User: The target is an RNA methyltransferase from Bacillota: MTEQKITSRKNPLLRQVKRLLSSRKAREEAGLFAADGTKLLTEAVRYYPGLHTVILSEGVQAEVPENVRLIRVPPDVMASLSPMQTPQGALFLCTLPGKKSYAPAPGSLLLDGIQDPGNLGTILRTADALDIPVALLEGCADPYSHKVVRASMGAVLRTQPVLTTWEEAKTACAQAGIPVAVTALSDRAKDLRQASLSRMAVVIGSEGQGVRPEILASADTELVIPMNPHCESLNAAIAAAIVMWQMKQ

The starting minibinder is: KGVEDMTAKEVVELYTEEQQELFGRRISEAANATEEELDAILEDAQFEAIMLSDSEDARDVLWDVGDVHLGDPEARQAFVDAMLEVRAKADQ

Predicted complex (target, then binder):
Amino acid sequence: MTEQKITSRKNPLLRQVKRLLSSRKAREEAGLFAADGTKLLTEAVRYYPGLHTVILSEGVQAEVPENVRLIRVPPDVMASLSPMQTPQGALFLCTLPGKKSYAPAPGSLLLDGIQDPGNLGTILRTADALDIPVALLEGCADPYSHKVVRASMGAVLRTQPVLTTWEEAKTACAQAGIPVAVTALSDRAKDLRQASLSRMAVVIGSEGQGVRPEILASADTELVIPMNPHCESLNAAIAAAIVMWQMKQ
Amino acid sequence: KGVEDMTAKEVVELYTEEQQELFGRRISEAANATEEELDAILEDAQFEAIMLSDSEDARDVLWDVGDVHLGDPEARQAFVDAMLEVRAKADQ
Repeated sequence: MTEQKITSRKNPLLRQVKRLLSSRKAREEAGLFAADGTKLLTEAVRYYPGLHTVILSEGVQAEVPENVRLIRVPPDVMASLSPMQTPQGALFLCTLPGKKSYAPAPGSLLLDGIQDPGNLGTILRTADALDIPVALLEGCADPYSHKVVRASMGAVLRTQPVLTTWEEAKTACAQAGIPVAVTALSDRAKDLRQASLSRMAVVIGSEGQGVRPEILASADTELVIPMNPHCESLNAAIAAAIVMWQMKQ
Repeated sequence: KGVEDMTAKEVVELYTEEQQELFGRRISEAANATEEELDAILEDAQFEAIMLSDSEDARDVLWDVGDVHLGDPEARQAFVDAMLEVRAKADQ
């Protein structure tokens, strides 16, 4: 396949890359996302059918499928595009996955308002490793932001979370007879080890706000991770990992 | 009110103090730049400023500012003048 060379920072494609790296609106309007890294590119080539365009710095080698557009740029142009202080010399564009309706499953995770890209990426990485389906409720970071993709170590390229609303997820779980559990610090919450998490959908709440009140009010079961009394909370990704590990027991 | 209806003086107020300081430094470094060099310097400064924002909504506003107020030589000069003015007030 013929590769193209782009030497101008003003080229419309390179300007689009900057927008895709920084703007959810730009990603949604274009139906594309951007990621940075040679290791992530290898994951995309191997697992992601939506790999669209690859941009390589001069002198950087990578395997690029014949059906994928390949663009070569000078190192100084690559540096102007990269969100990293030390660019690895590979940027790539992928199509966003098509929208899918939420399909409830026992032993699955619902994320309510996970805003930190590092936490979201870590949760998605852990869920992929443990083969646990994940749905994102309102308020989560964009799983296709470059920070989440990087924090996931490419897991979002292998297994995509479903984006949904609480109303859709609640209805689907009720129709399927799948109990919904929430993590909470109430007197009614029971030790997660005493529940059959493999048979439930479990909601993990945001770092600062926990699970939204409307979700708490609708839940079938409240769960707690037992902690020392002086401890108020765990990091959201750590709490999710504990839940997911228990879910597989 | 969209950014296309705002003056350069109004749009520079959309940037945080940190972002305004970034532009002040880049404009100073460009004191003897050609028009083409200034355009490139401002484009780089704009992307750096955008990446300082934590909110993607705020980033989207600033991208719109760049499209409208950095799109041609007259708009760029008005933006530069307004940015220097807001920095001069901050230094008082």

How does it sit on the target?

Model: The structures and binding changes here are all computed predictions, not observations. The binder lays its third and fourth helices against a positively charged surface. Its Asp39, Glu43, Asp44, Glu56 and Asp67 form salt bridges with target lysines and arginines, while its Phe47, Met51 and Trp63 pack around target Lys18, Arg19, Ser22 and His146.

User: Binder Glu43 pairs with target Lys10 and Arg15. Would you expect Glu43→Trp to loosen the hold?

Model: Yes, the predicted hold loosens. Tryptophan rests against Arg15, but that probably cannot repay the lost salt bridges.

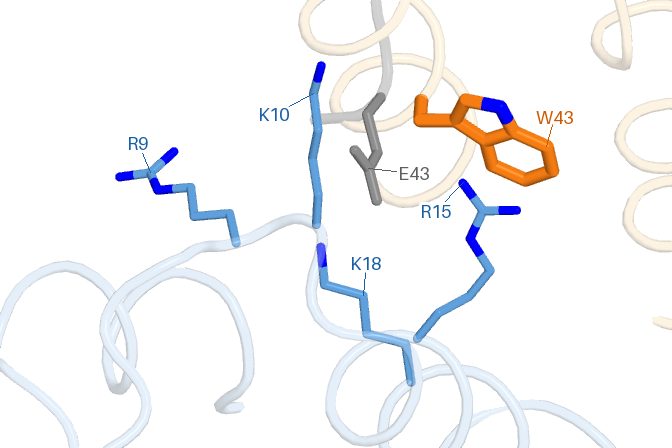
Glu43→Trp, with the old side chain gray, the new one orange, and target Arg9, Lys10, Arg15 and Lys18 blue. In every panel, a dashed line is a polar contact in that particular model; the text follows the consensus of the predictions, so the two can differ.

User: Binder Phe47 lies against target Lys18. Claim: Phe47→Tyr makes a better predicted binder. Agree or disagree?

Model: Agree, it is predicted to bind better and becomes the reference, the design that further mutants build on and are compared with. The ring keeps Lys18, adds packing with target Leu81 and hydrogen-bonds to that residue's backbone. The added hydroxyl likely supplies an anchor without sacrificing aromatic contact.

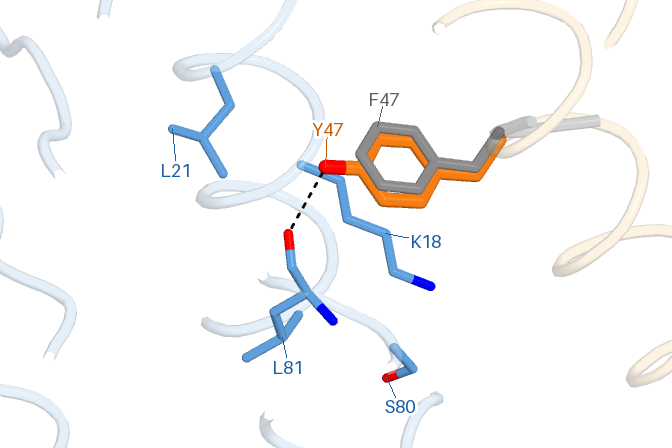
Phe47→Tyr beside target Lys18, Leu21, Ser80 and Leu81.

User: In helix 4, binder Arg59 touches target Ser22 and sits near target Lys147. True or false: Arg59→Glu weakens binding.

Model: False, computed binding strengthens, and this mutant becomes the reference. Glu59 still touches Ser22, and reversing the charge probably relieves repulsion from Lys147. The backbone of binder Ser53 now bonds to that lysine, and binder Glu56 switches its salt bridge from target Arg27 to Arg24.

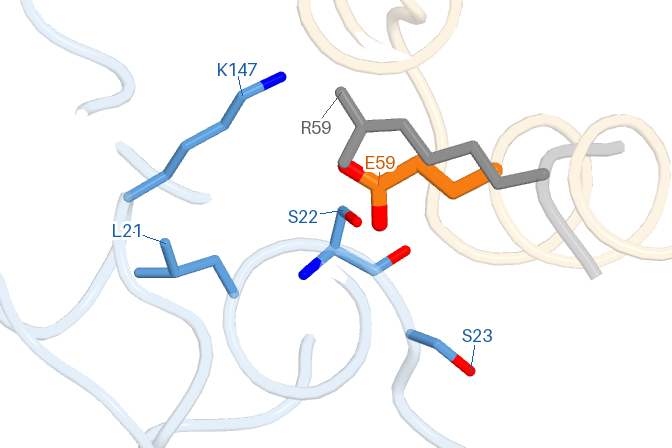
Arg59→Glu with target Leu21, Ser22, Ser23 and Lys147.

User: In this reference, binder Glu43 pairs only with target Arg15. Would Glu43→Trp loosen the hold here?

Model: Yes, the modelled hold loosens. Tryptophan merely grazes target Arg19. Salt bridges appear elsewhere, but apparently do not make up for the one lost with Arg15.

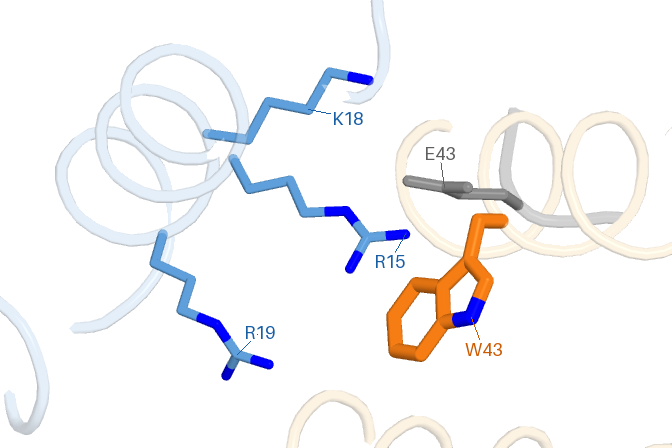
Glu43→Trp near target Arg15, Lys18 and Arg19.

User: Binder Ser53, in the loop between the two helices, bonds through its backbone to target Lys147. Suppose I claim Ser53→Tyr improves predicted binding.

Model: I disagree; predicted binding is far worse. The backbone bond survives, but binder Met51 leaves target Ser22, and binder Glu56 trades target Arg24 for Arg27. The bulky ring may unsettle the loop and its neighbours.

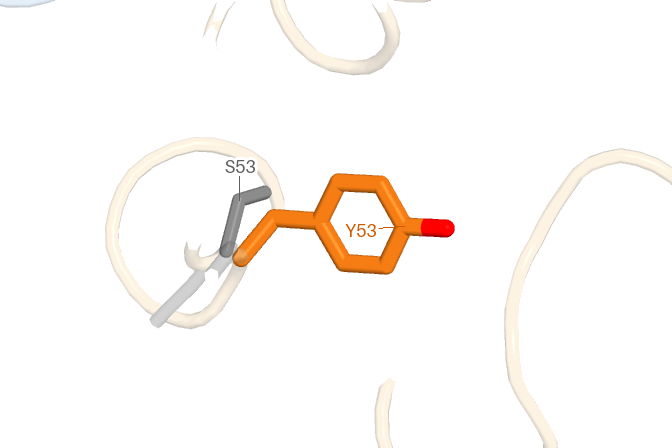
Ser53→Tyr, with no target residue close enough to be drawn.

User: Binder Glu59 rests on target Ser22. True or false: Glu59→Asp makes a weaker binder.

Model: True, it is predicted to be weaker. Aspartate keeps the charge but hardly reaches Ser22, and binder Trp63 loses its bond to that serine's backbone. Length seems to matter alongside charge.

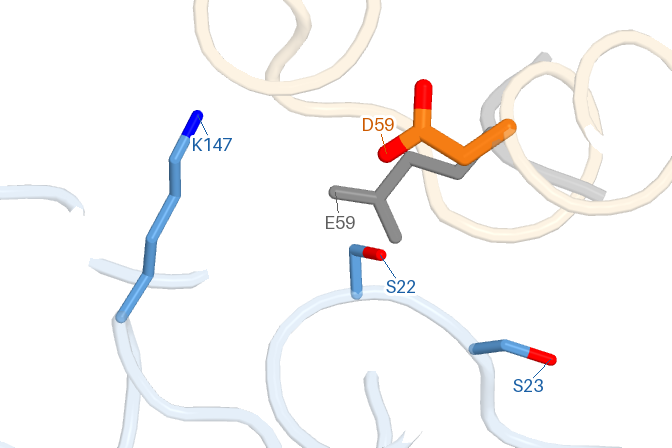
Glu59→Asp with target Ser22, Ser23 and Lys147.

User: Binder Ile50, in helix 3, only brushes target Ser22. Would you expect Ile50→Ser to loosen the grip?

Model: Yes, the computed grip loosens. The new serine hydrogen-bonds to Ser22, but binder Met51, Ser53 and Trp63 each lose a contact. Isoleucine's bulk may help position the surrounding side chains.

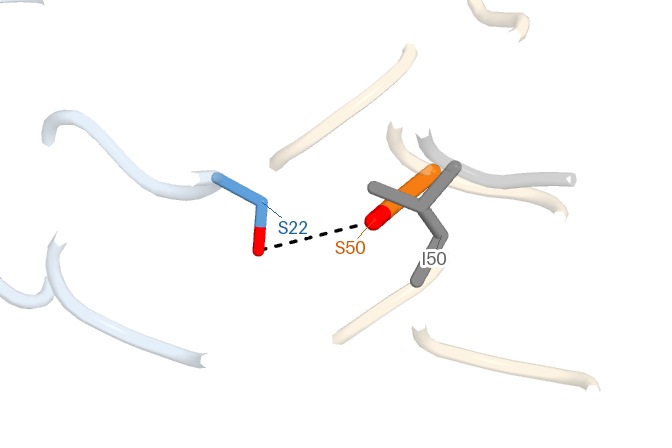
Ile50→Ser next to target Ser22.

User: Binder Trp63, in helix 4, lies against target Lys18 and Arg19 and hydrogen-bonds to target Ser22. Claim: Trp63→Glu beats the reference. Agree or disagree?

Model: Disagree; it is predicted to bind far worse. Glutamate gives up those contacts for packing and a hydrogen bond with target Ser23. Even on this basic surface, an acid apparently cannot replace a broad ring lying along lysine and arginine side chains.

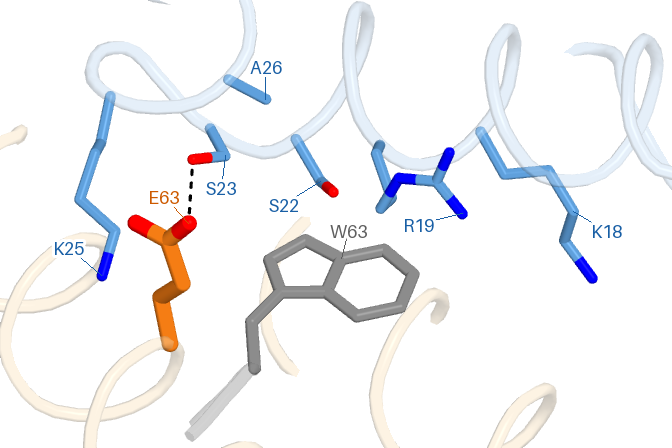
Trp63→Glu among target Lys18, Arg19, Ser22, Ser23, Lys25 and Ala26.

User: Binder Met51, in helix 3, nestles against target Ser22 and Pro83. True or false: Met51→Tyr weakens binding.

Model: True, modelled binding falls sharply. Tyrosine keeps Pro83 and meets target His146 but leaves Ser22, and binder Ser53 loses its bond to target Lys147. Flexible methionine probably fits here better than a rigid ring.

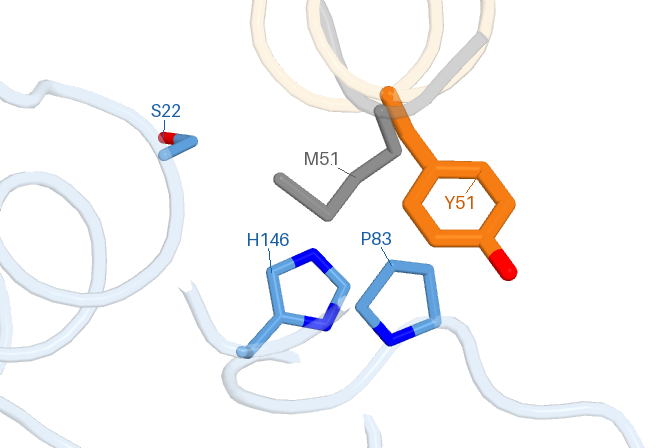
Met51→Tyr with target Ser22, Pro83 and His146.

User: Would Glu43→His, at the binder position that pairs with target Arg15, loosen the hold?

Model: Yes, it is predicted to loosen. Histidine finds no lasting target contact. Together with the tryptophan mutants, this suggests that Arg15 is best met by a negative charge.

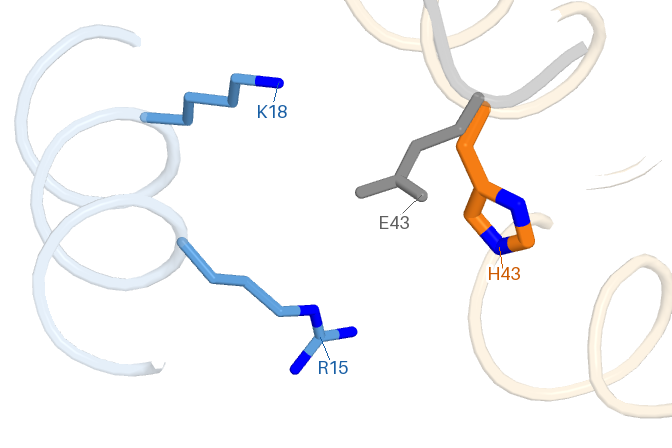
Glu43→His near target Arg15 and Lys18.

User: Consider binder Trp63 again, with its contacts to target Lys18, Arg19 and Ser22. Claim: Trp63→Tyr improves on the reference. Do you agree?

Model: No, computed binding is worse. Tyrosine touches target Arg19, Ser22 and Ser23, but lacks the hydrogen bonds to Ser22, and binder Asp67 loses its bridge to Arg19. A smaller aromatic seems to do only part of tryptophan's job.

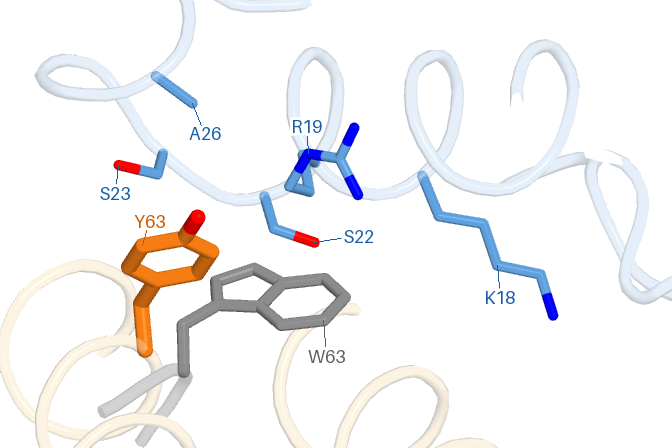
Trp63→Tyr among target Lys18, Arg19, Ser22, Ser23 and Ala26.

User: Binder Asp60 hydrogen-bonds to target Ser23. True or false: Asp60→Pro makes a weaker binder.

Model: True, it is predicted to be much weaker. Proline scarcely meets Ser23, and binder Glu56 and Trp63 lose polar contacts too. Lacking a backbone amide hydrogen, proline probably distorts helix 4 as well as removing the bond.

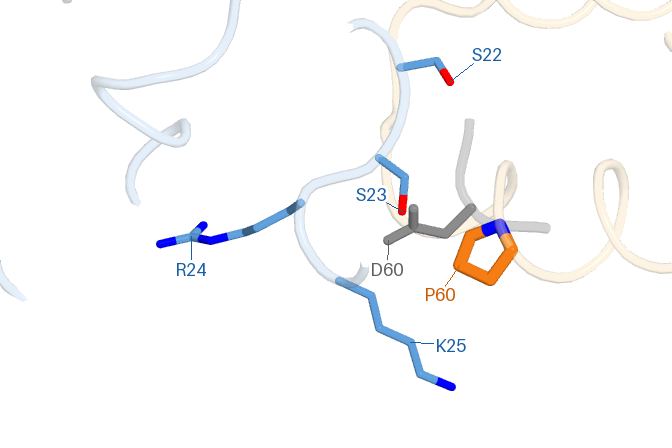
Asp60→Pro beside target Ser22, Ser23, Arg24 and Lys25.

User: Binder Val61, in helix 4, makes no stable target contact. Would you expect Val61→Glu to loosen the hold?

Model: No, the predicted hold tightens, making this the reference. Glu61 has no stable target contact either. Elsewhere, binder Asp44 gains a bridge to target Lys18 as binder Trp63 leaves it, and binder Met51 shifts from target Ser22 to His146. These contacts do not clearly explain the gain, though extra negative charge may attract the basic surface from a distance.

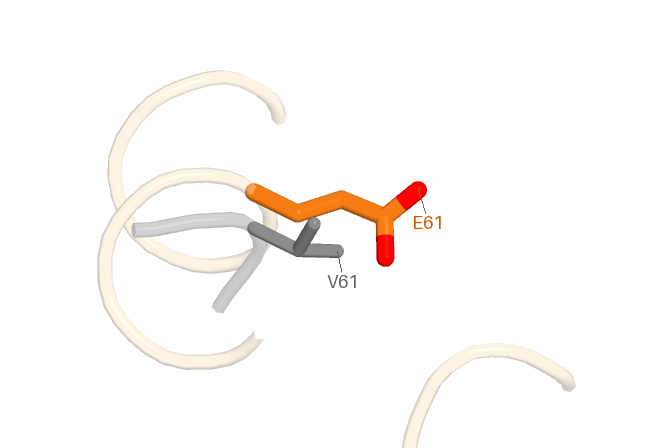
Val61→Glu, with no target residue near enough to be shown.

User: Binder Trp63 now rests on target Arg19 and still bonds to target Ser22. Claim: Trp63→Thr is an improvement. Agree or disagree?

Model: Disagree; modelled binding is far worse. Threonine only skims target Arg19, Ser22 and Ser23, and is probably too short to reproduce either the packing or the hydrogen bonds.

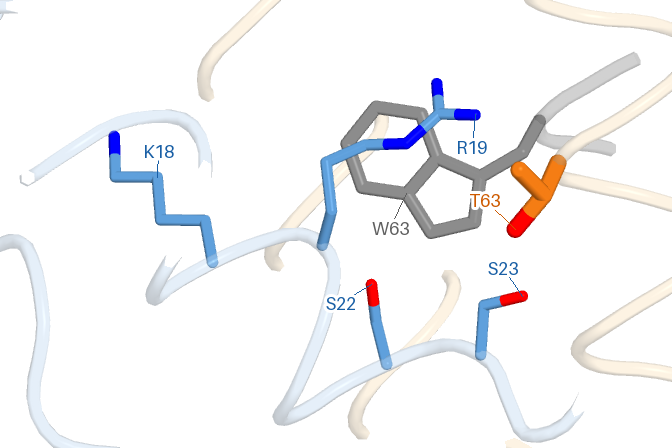
Trp63→Thr with target Lys18, Arg19, Ser22 and Ser23.

User: Binder Ser53 now just grazes target Lys147. True or false: Ser53→Arg weakens binding.

Model: True, predicted binding weakens. Arg53 bonds through its backbone to Lys147, but binder Glu56 loses its bridge to target Arg24. As with tyrosine, a large side chain may shift the loop unfavorably.

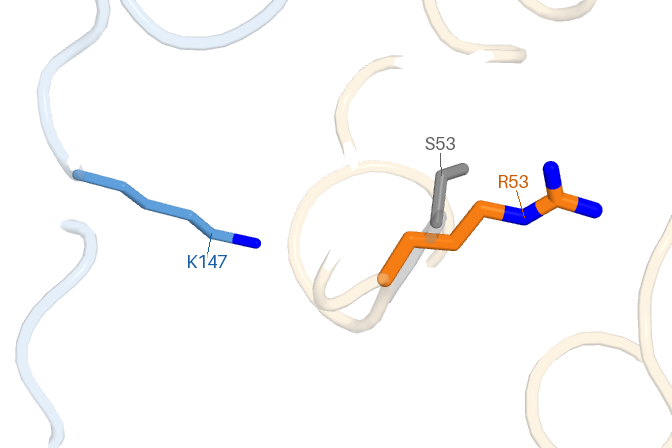
Ser53→Arg beside target Lys147.

User: Which design comes out best overall?

Model: The one carrying Phe47→Tyr, Arg59→Glu and Val61→Glu. It is predicted to bind far better than the starting design, and its interface is modelled with confidence.

Its sequence is: KGVEDMTAKEVVELYTEEQQELFGRRISEAANATEEELDAILEDAQYEAIMLSDSEDAEDELWDVGDVHLGDPEARQAFVDAMLEVRAKADQ

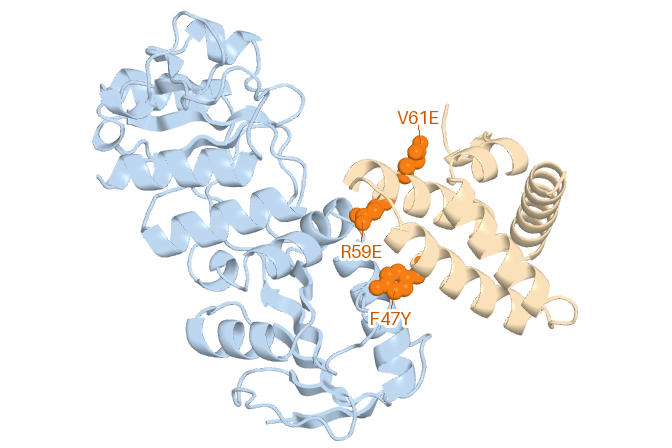
The final complex, with the target pale blue, the binder pale orange and the mutated side chains as orange spheres.

User: What does this target want from a binder?

Model: The predictions favor a packed center surrounded by acids. On the binder, that means tryptophan at 63 against target Arg19 and Ser22, tyrosine at 47 reaching target Leu81, and flexible methionine at 51 against target Pro83 and His146. Binder acids at 39, 43, 44, 56, 64 and 67 pair with the target's lysines and arginines, while binder Asp60 bonds to target Ser23. Glutamate is favored over arginine or aspartate at 59, and over valine at 61.

The predictions disfavor replacing binder Trp63 with smaller residues, putting rings at 43 or 51, adding bulk at loop position 53, shrinking Ile50 to serine, or placing proline at 60. A mutation that adds a contact can still lower predicted binding, so check what its neighbours lose.